Student: What are the two sequences?

The target, a DUF982 domain-containing protein from Shinella: MHSNSFQPEELTAVKAVYDDIVAQDWFDQTEEARLSFARYLIDTYSISAITSERFRKIVECSARTHYSRKR

The starting minibinder: MSLREFKRRDRKFVRDLEELGVPEDVQNIALIVVNGYDILKRTGRKYVDIEMQEREFKRRARGNPKAIRVFDELVEAIL

Where do they meet?

Tutor: The binder's second helix lies across the target's I47, I58 and C61, near the positively charged R54 and K57. The following binder loop reaches the target's Y40, D43, H66 and Y67, while the first helix approaches its S48 and A49. All structures and binding outcomes here are computed, not measured. Substitutions are always in the binder, and each candidate is compared with the baseline, the best design so far.

Student: What does L3F+E24G do?

Tutor: Predicted binding is unchanged. F3 settles against the target's S46, which leucine only grazes, while glycine gives up a salt bridge to the target's K57. Either both effects are small or they cancel. The starting design remains the baseline.

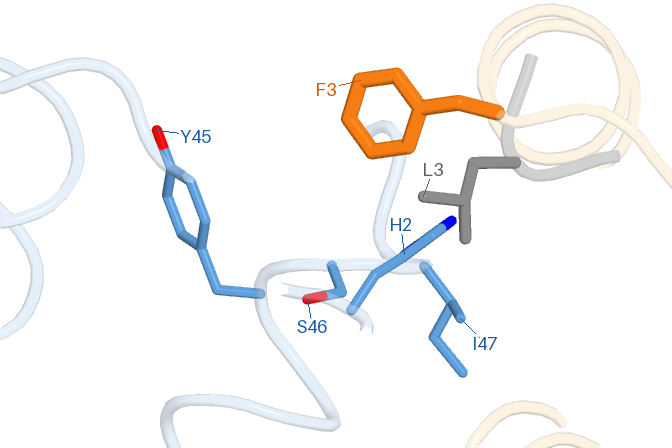
L3F beside the target's S46 and I47, with the old side chain gray, the new one orange and target residues blue. Dashes in these pictures mark polar contacts in a single prediction; the text counts only contacts that most of the models share.

Student: And K7V+N35M+Y47N?

Tutor: It ranks far worse, with no reliable placement on the target. In the baseline, the binder's Y47 rests against the target's R39, Y40 and D43, and hydrogen-bonds to D43 and, through a backbone link, Y67. Asparagine cannot cover as much surface, a plausible cause, though the other substitutions also alter contact residues.

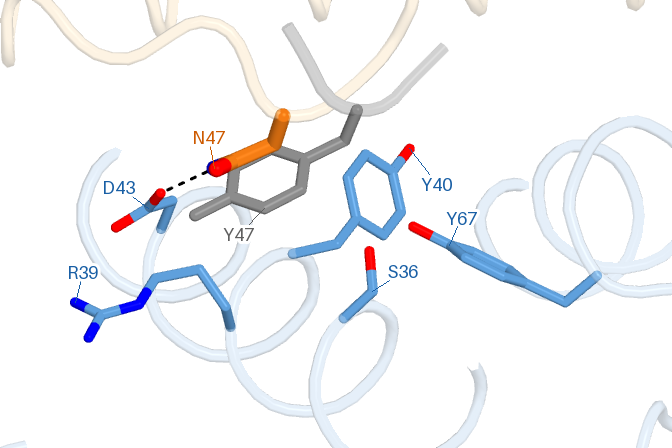
Y47N with the target's R39, Y40, D43 and Y67.

Student: How does D10N+N28Q fare?

Tutor: It ranks about level, so the baseline stays. Position 10 still only skims the target. The longer Q28 loses the hydrogen bond to the target's R54 but touches its K57 as well as I58, which may compensate.

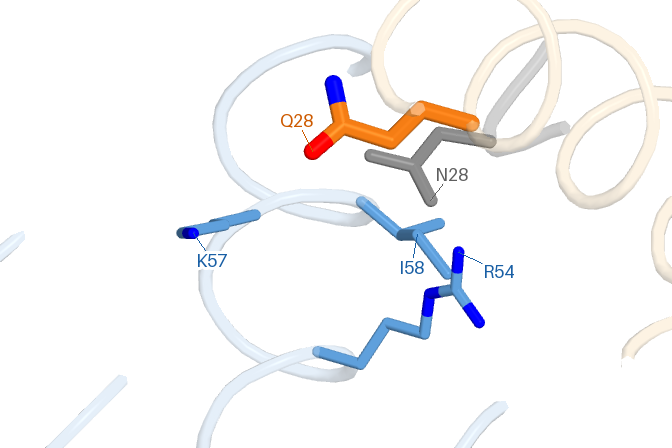
N28Q near the target's R54, K57 and I58.

Student: What about N35M+Q53F+V70A?

Tutor: Again, predicted binding is unchanged. M35 adds the target's T44 to its I47 contact, and F53 spreads from the target's H66 onto S62 and T65. However, the links to the target's K57 and Y67 disappear, perhaps offsetting those gains. Position 70 lies outside the interface.

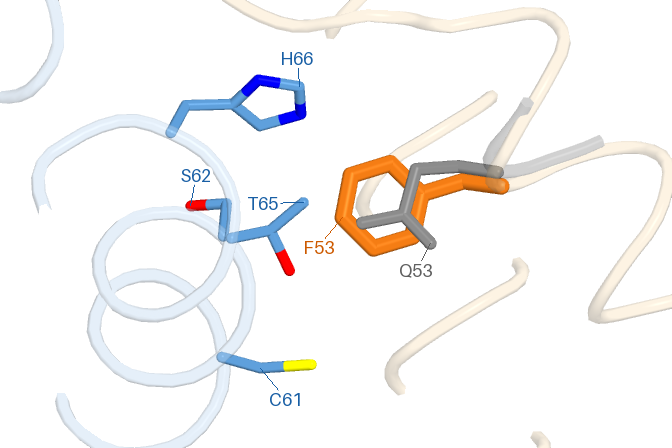
Q53F facing the target's S62, T65 and H66.

Student: What happens with E24P+Q53R?

Tutor: The pair is predicted to destabilize the complex severely, leaving no dependable pose. Proline cannot form the salt bridge to the target's K57 and may distort the helix, while arginine brings a charge beside the target's H66. Since the glycine candidate tolerates losing that bridge, its loss alone seems an unlikely cause.

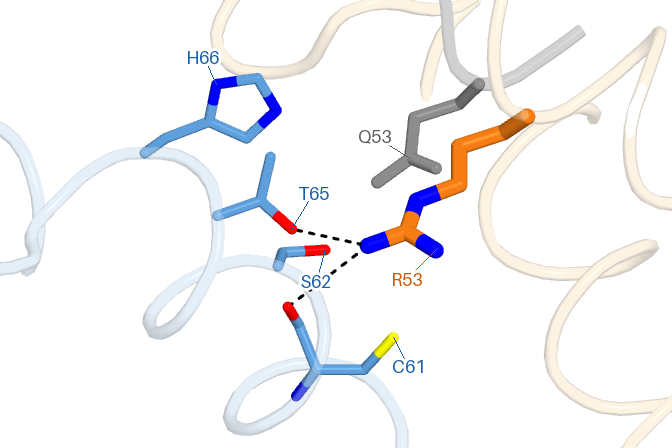
Q53R beside the target's T65 and H66.

Student: And N28R+I39L+Y47V?

Tutor: Predicted binding is sharply reduced, and the binder's position becomes uncertain. Arginine puts positive charge near the target's R54, leucine reshapes the contact with its D43, T44 and I47, and valine removes the tyrosine ring. Any of these could contribute.

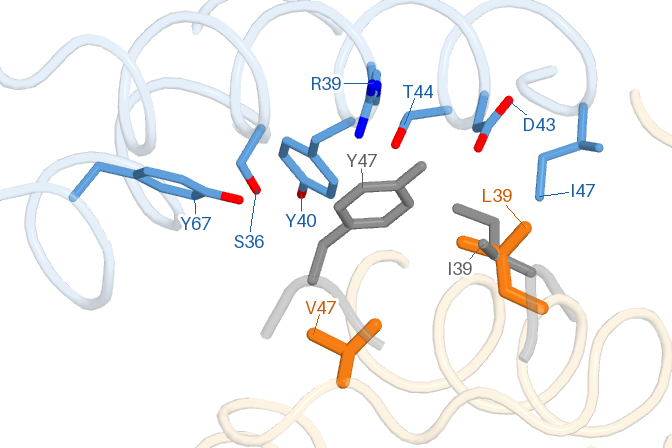
Y47V+I39L, laid onto the earlier design's pose, with the target's Y40, D43, T44 and I47.

Student: What does N35L+Q53M give?

Tutor: It ranks better and becomes the baseline. Both positions keep their target partners, I47 for L35 and H66 for M53, and the binder's M52 now touches H66 too. Nonpolar side chains probably suit these surfaces better than amides, which are costly to strip of water. The two share the credit.

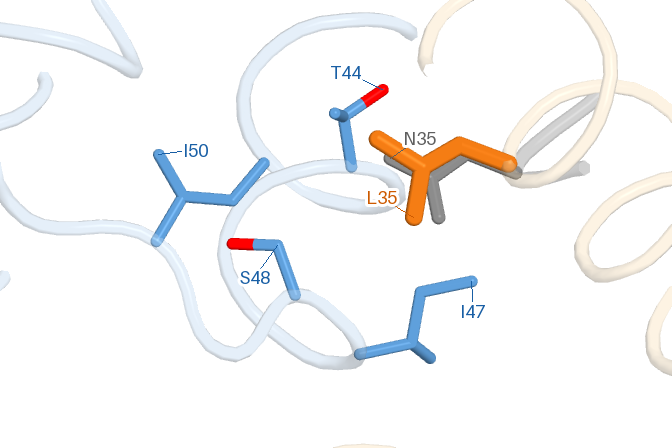
N35L against the target's T44, I47 and I50.

Student: How about D10L+V14Q?

Tutor: Predicted binding is improved, and both carry forward. The old residues hardly reach the target, whereas L10 packs against its I50 and Q14 hydrogen-bonds to its A49 backbone. The binder's F6 and K7 also meet the target's I47. Closer engagement of the first helix seems to outweigh small losses at the target's S62 and H66.

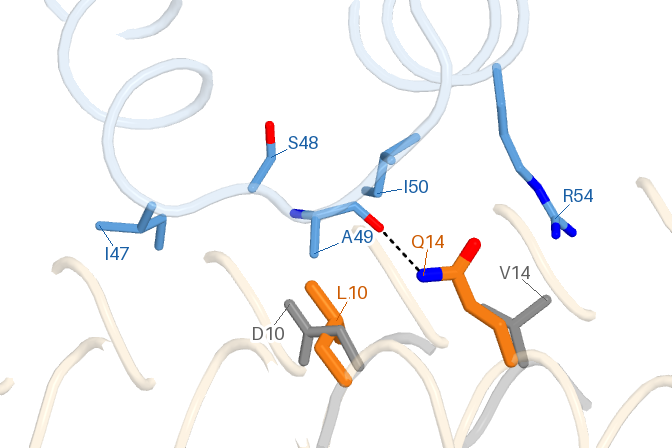
D10L+V14Q near the target's A49, I50 and R54.

Student: What comes of L35F+V48A+D49L?

Tutor: It ranks far worse, and no convincing complex forms. Phenylalanine may crowd the target's I47 and S48, while alanine offers less to its Y40 and H66. Leucine could also disturb the loop where the binder's D49 makes a backbone hydrogen bond with the target's H66.

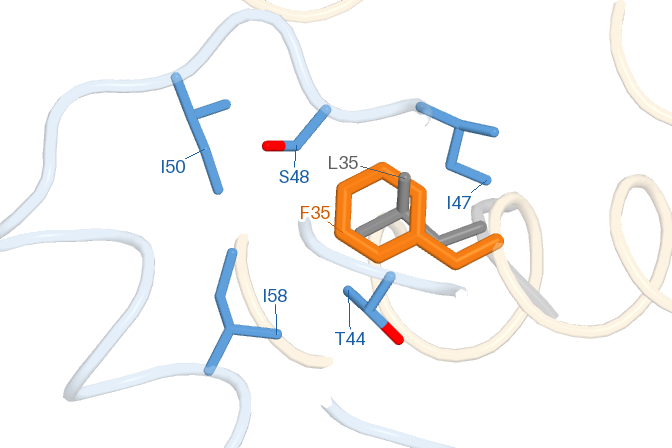
L35F with the target's I47, S48 and I50.

Student: And L3Y+D49N?

Tutor: Predicted binding is reduced. Y3 keeps the target's I47, adds its N4 and S46, and hydrogen-bonds to the S46 backbone. The binder's N49 preserves the link to the target's H66. These contacts don't explain the decline, and the baseline stands.

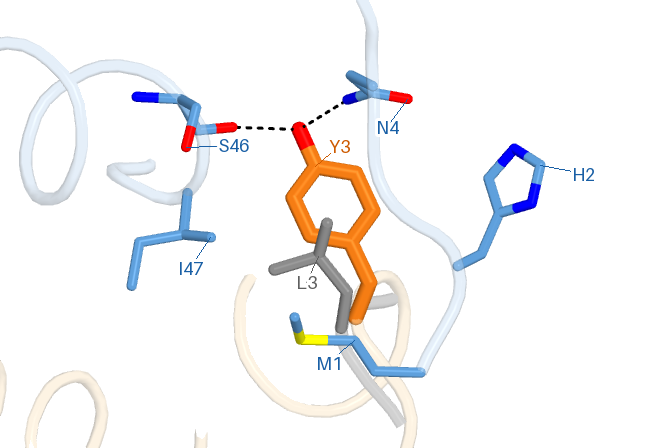
L3Y beside the target's N4, S46 and I47.

Student: What is the effect of F13L+L35M+F71V?

Tutor: The set is predicted to stabilize the complex and becomes the baseline. Leucine at 35 touches the target's I47 and S48, while flexible methionine spans T44, I47 and I50. That fit is an appealing explanation, but an earlier candidate with M35 only ranks level. Positions 13 and 71 make no lasting target contact and could act through the binder's fold.

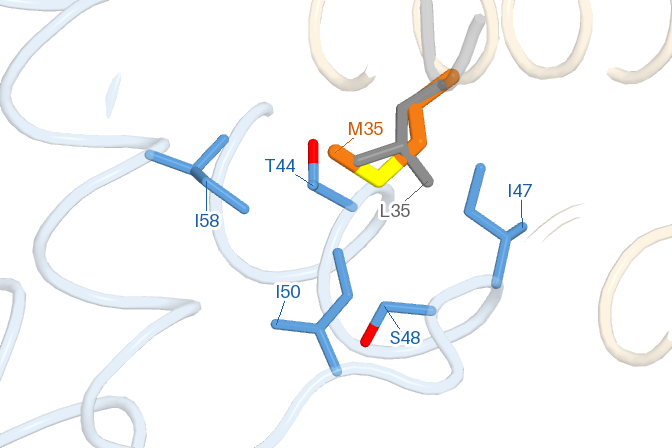
L35M among the target's T44, I47 and I50.

Student: What about I32M+I39V+V48M?

Tutor: It ranks far worse. M32 loses the target's C61, the shorter V39 loses its T44, and M48 keeps Y40 and H66 as partners. A new salt bridge from the binder's E24 to the target's R54 doesn't rescue it. Shape appears to matter even when every substitution stays hydrophobic.

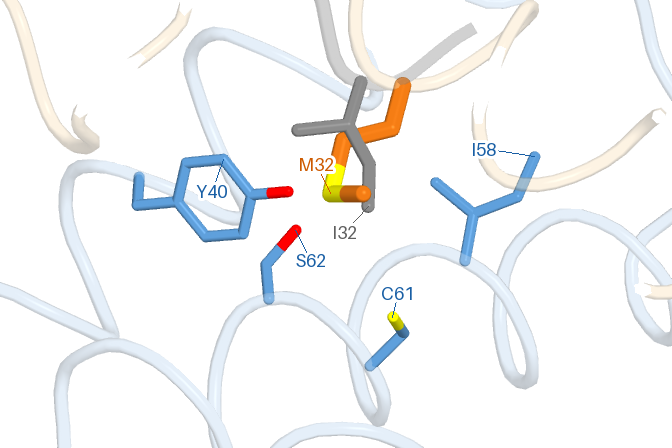
I32M near the target's I58, C61 and S62.

Student: How does F6K+Y47H+V48T do?

Tutor: Predicted binding falls steeply. K6 leaves the target's I47, and the binder's L10 and M35 come away from the target's I50. H47 retains both hydrogen bonds but no longer packs against the target's D43, while T48 puts a hydroxyl by the target's Y40 and H66. Weaker nonpolar packing is a likely reason.

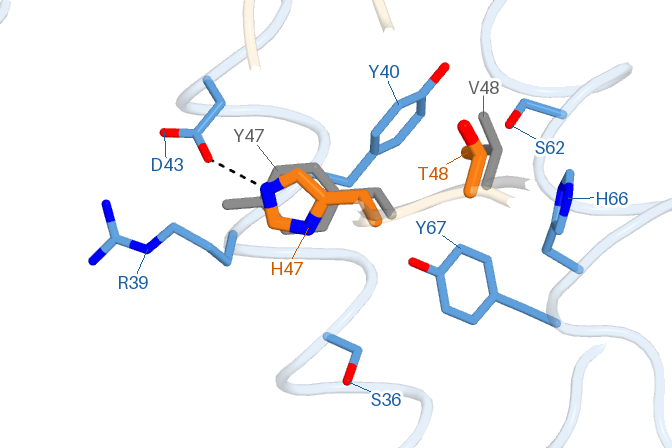
Y47H+V48T with the target's Y40, D43, H66 and Y67.

Student: And N28Q+L31D?

Tutor: This ranks far worse and yields no trustworthy pose. The binder's L31 normally covers the target's I58, and aspartate would press a charge against that oily side chain. N28Q is tolerated in an earlier candidate, so L31D is the stronger suspect.

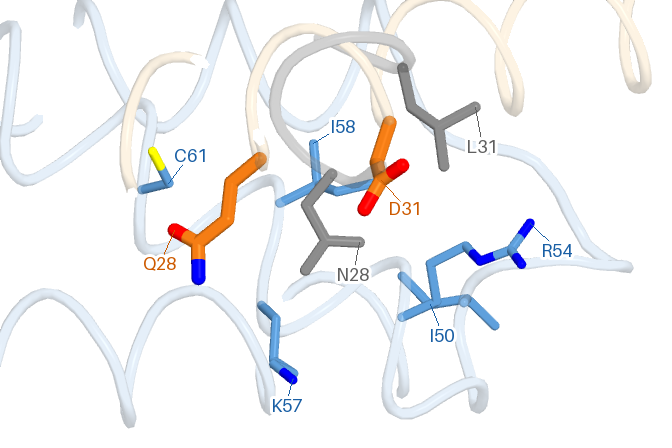
N28Q+L31D around the target's R54, K57 and I58.

Student: What does K7N+Q27W+I29V do?

Tutor: It is predicted to destabilize the complex greatly, with no settled arrangement. Asparagine has less reach than lysine toward the target's I47, and bulky tryptophan replaces a hydrogen-bond partner of the target's R54. Position 29 has no stable target contact. The effects can't be separated.

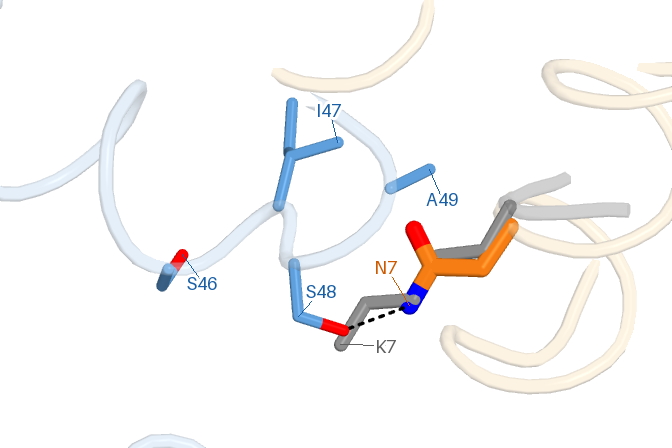
K7N near the target's I47, S48 and A49.

Student: What about L10Y+Y47I?

Tutor: Predicted binding is much reduced. Y10 trades the target's I50 for its I47. The new isoleucine still touches the target's R39 and Y40 and keeps the backbone link to Y67, but loses D43 entirely. Hydrophobic bulk alone seems a poor replacement for tyrosine.

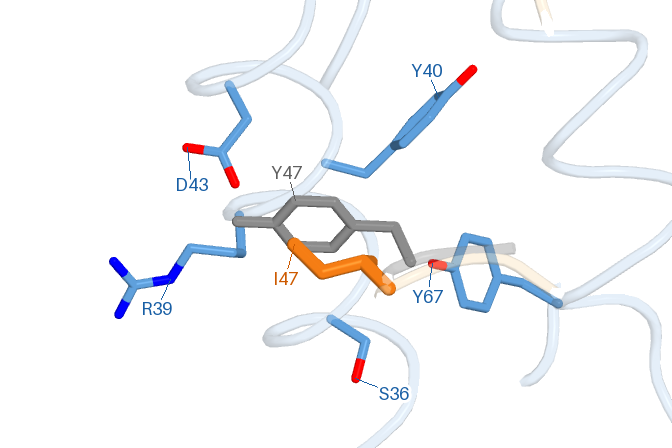
Y47I with the target's R39, Y40 and D43.

Student: And L10V+I39V?

Tutor: It ranks worse. V10 keeps the target's I50 and swaps its S48 for A49. V39 again loses the target's T44, and the binder's M35 slips off the target's I47. The shorter side chains probably loosen this patch, despite a new hydrogen bond from the binder's Q14 to the target's R54.

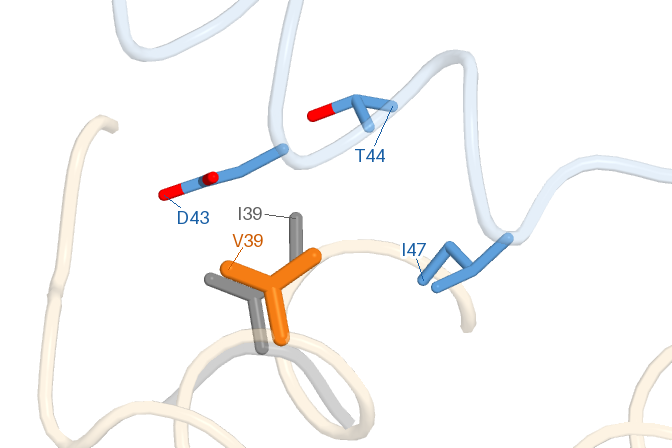
I39V beside the target's D43, T44 and I47.

Student: How does L3Q+F6L+Y47R fare?

Tutor: It ranks far worse. Q3 exchanges packing on the target's I47 for a hydrogen bond to its S46 backbone, while L6 keeps the I47 contact. The binder's R47 forms a salt bridge with the target's D43 but sits close to its positive R39. Repulsion there, along with lost packing by the binder's L10, M35 and I39, may outweigh the bridge.

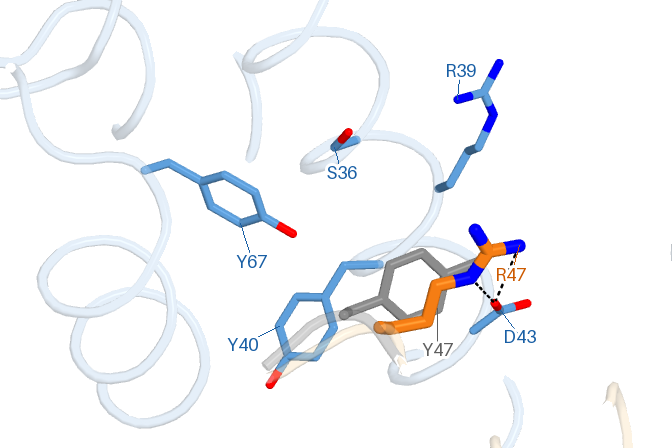
Y47R with the target's R39, Y40 and D43.

Student: Which design comes out best overall?

Tutor: The one carrying D10L+F13L+V14Q+N35M+Q53M+F71V. It ranks far better than the start, and its interface is predicted with confidence.

Its sequence is: MSLREFKRRLRKLQRDLEELGVPEDVQNIALIVVMGYDILKRTGRKYVDIEMMEREFKRRARGNPKAIRVVDELVEAIL

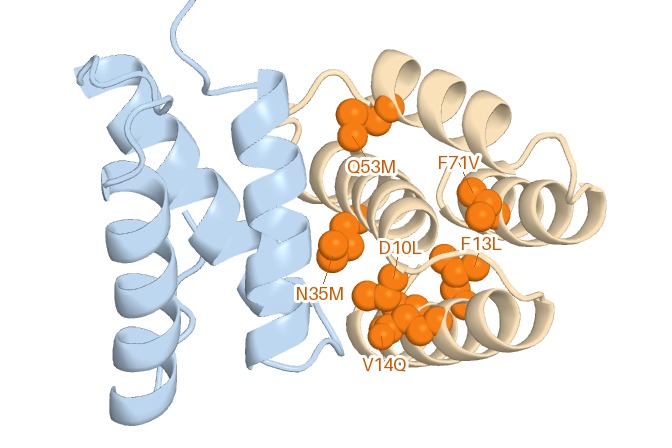
The final complex, with the target pale blue, the binder pale orange and side chains that differ from the start as orange spheres.

Student: So what does this target want from a binder?

Tutor: The predictions favor well-fitted nonpolar cover over the target's T44, I47, I50 and I58, supplied by the binder's F6, L10, L31, I32, M35 and I39. Near the target's H66, they favor valine at binder position 48 and methionine at 53. Tyrosine looks best at binder position 47, combining a ring against the target's Y40 with a hydrogen bond to its D43. Every candidate replacing it ranks far worse, though each carries other substitutions too.

Polar binder residues complete the modelled interface: Q27 and N28 meet the target's R54, E24 its K57, R45 its D43, and D49 its H66. The predictions argue against charge at binder position 31, proline at 24, shortening I39, and trading snug packing for extra polar contacts.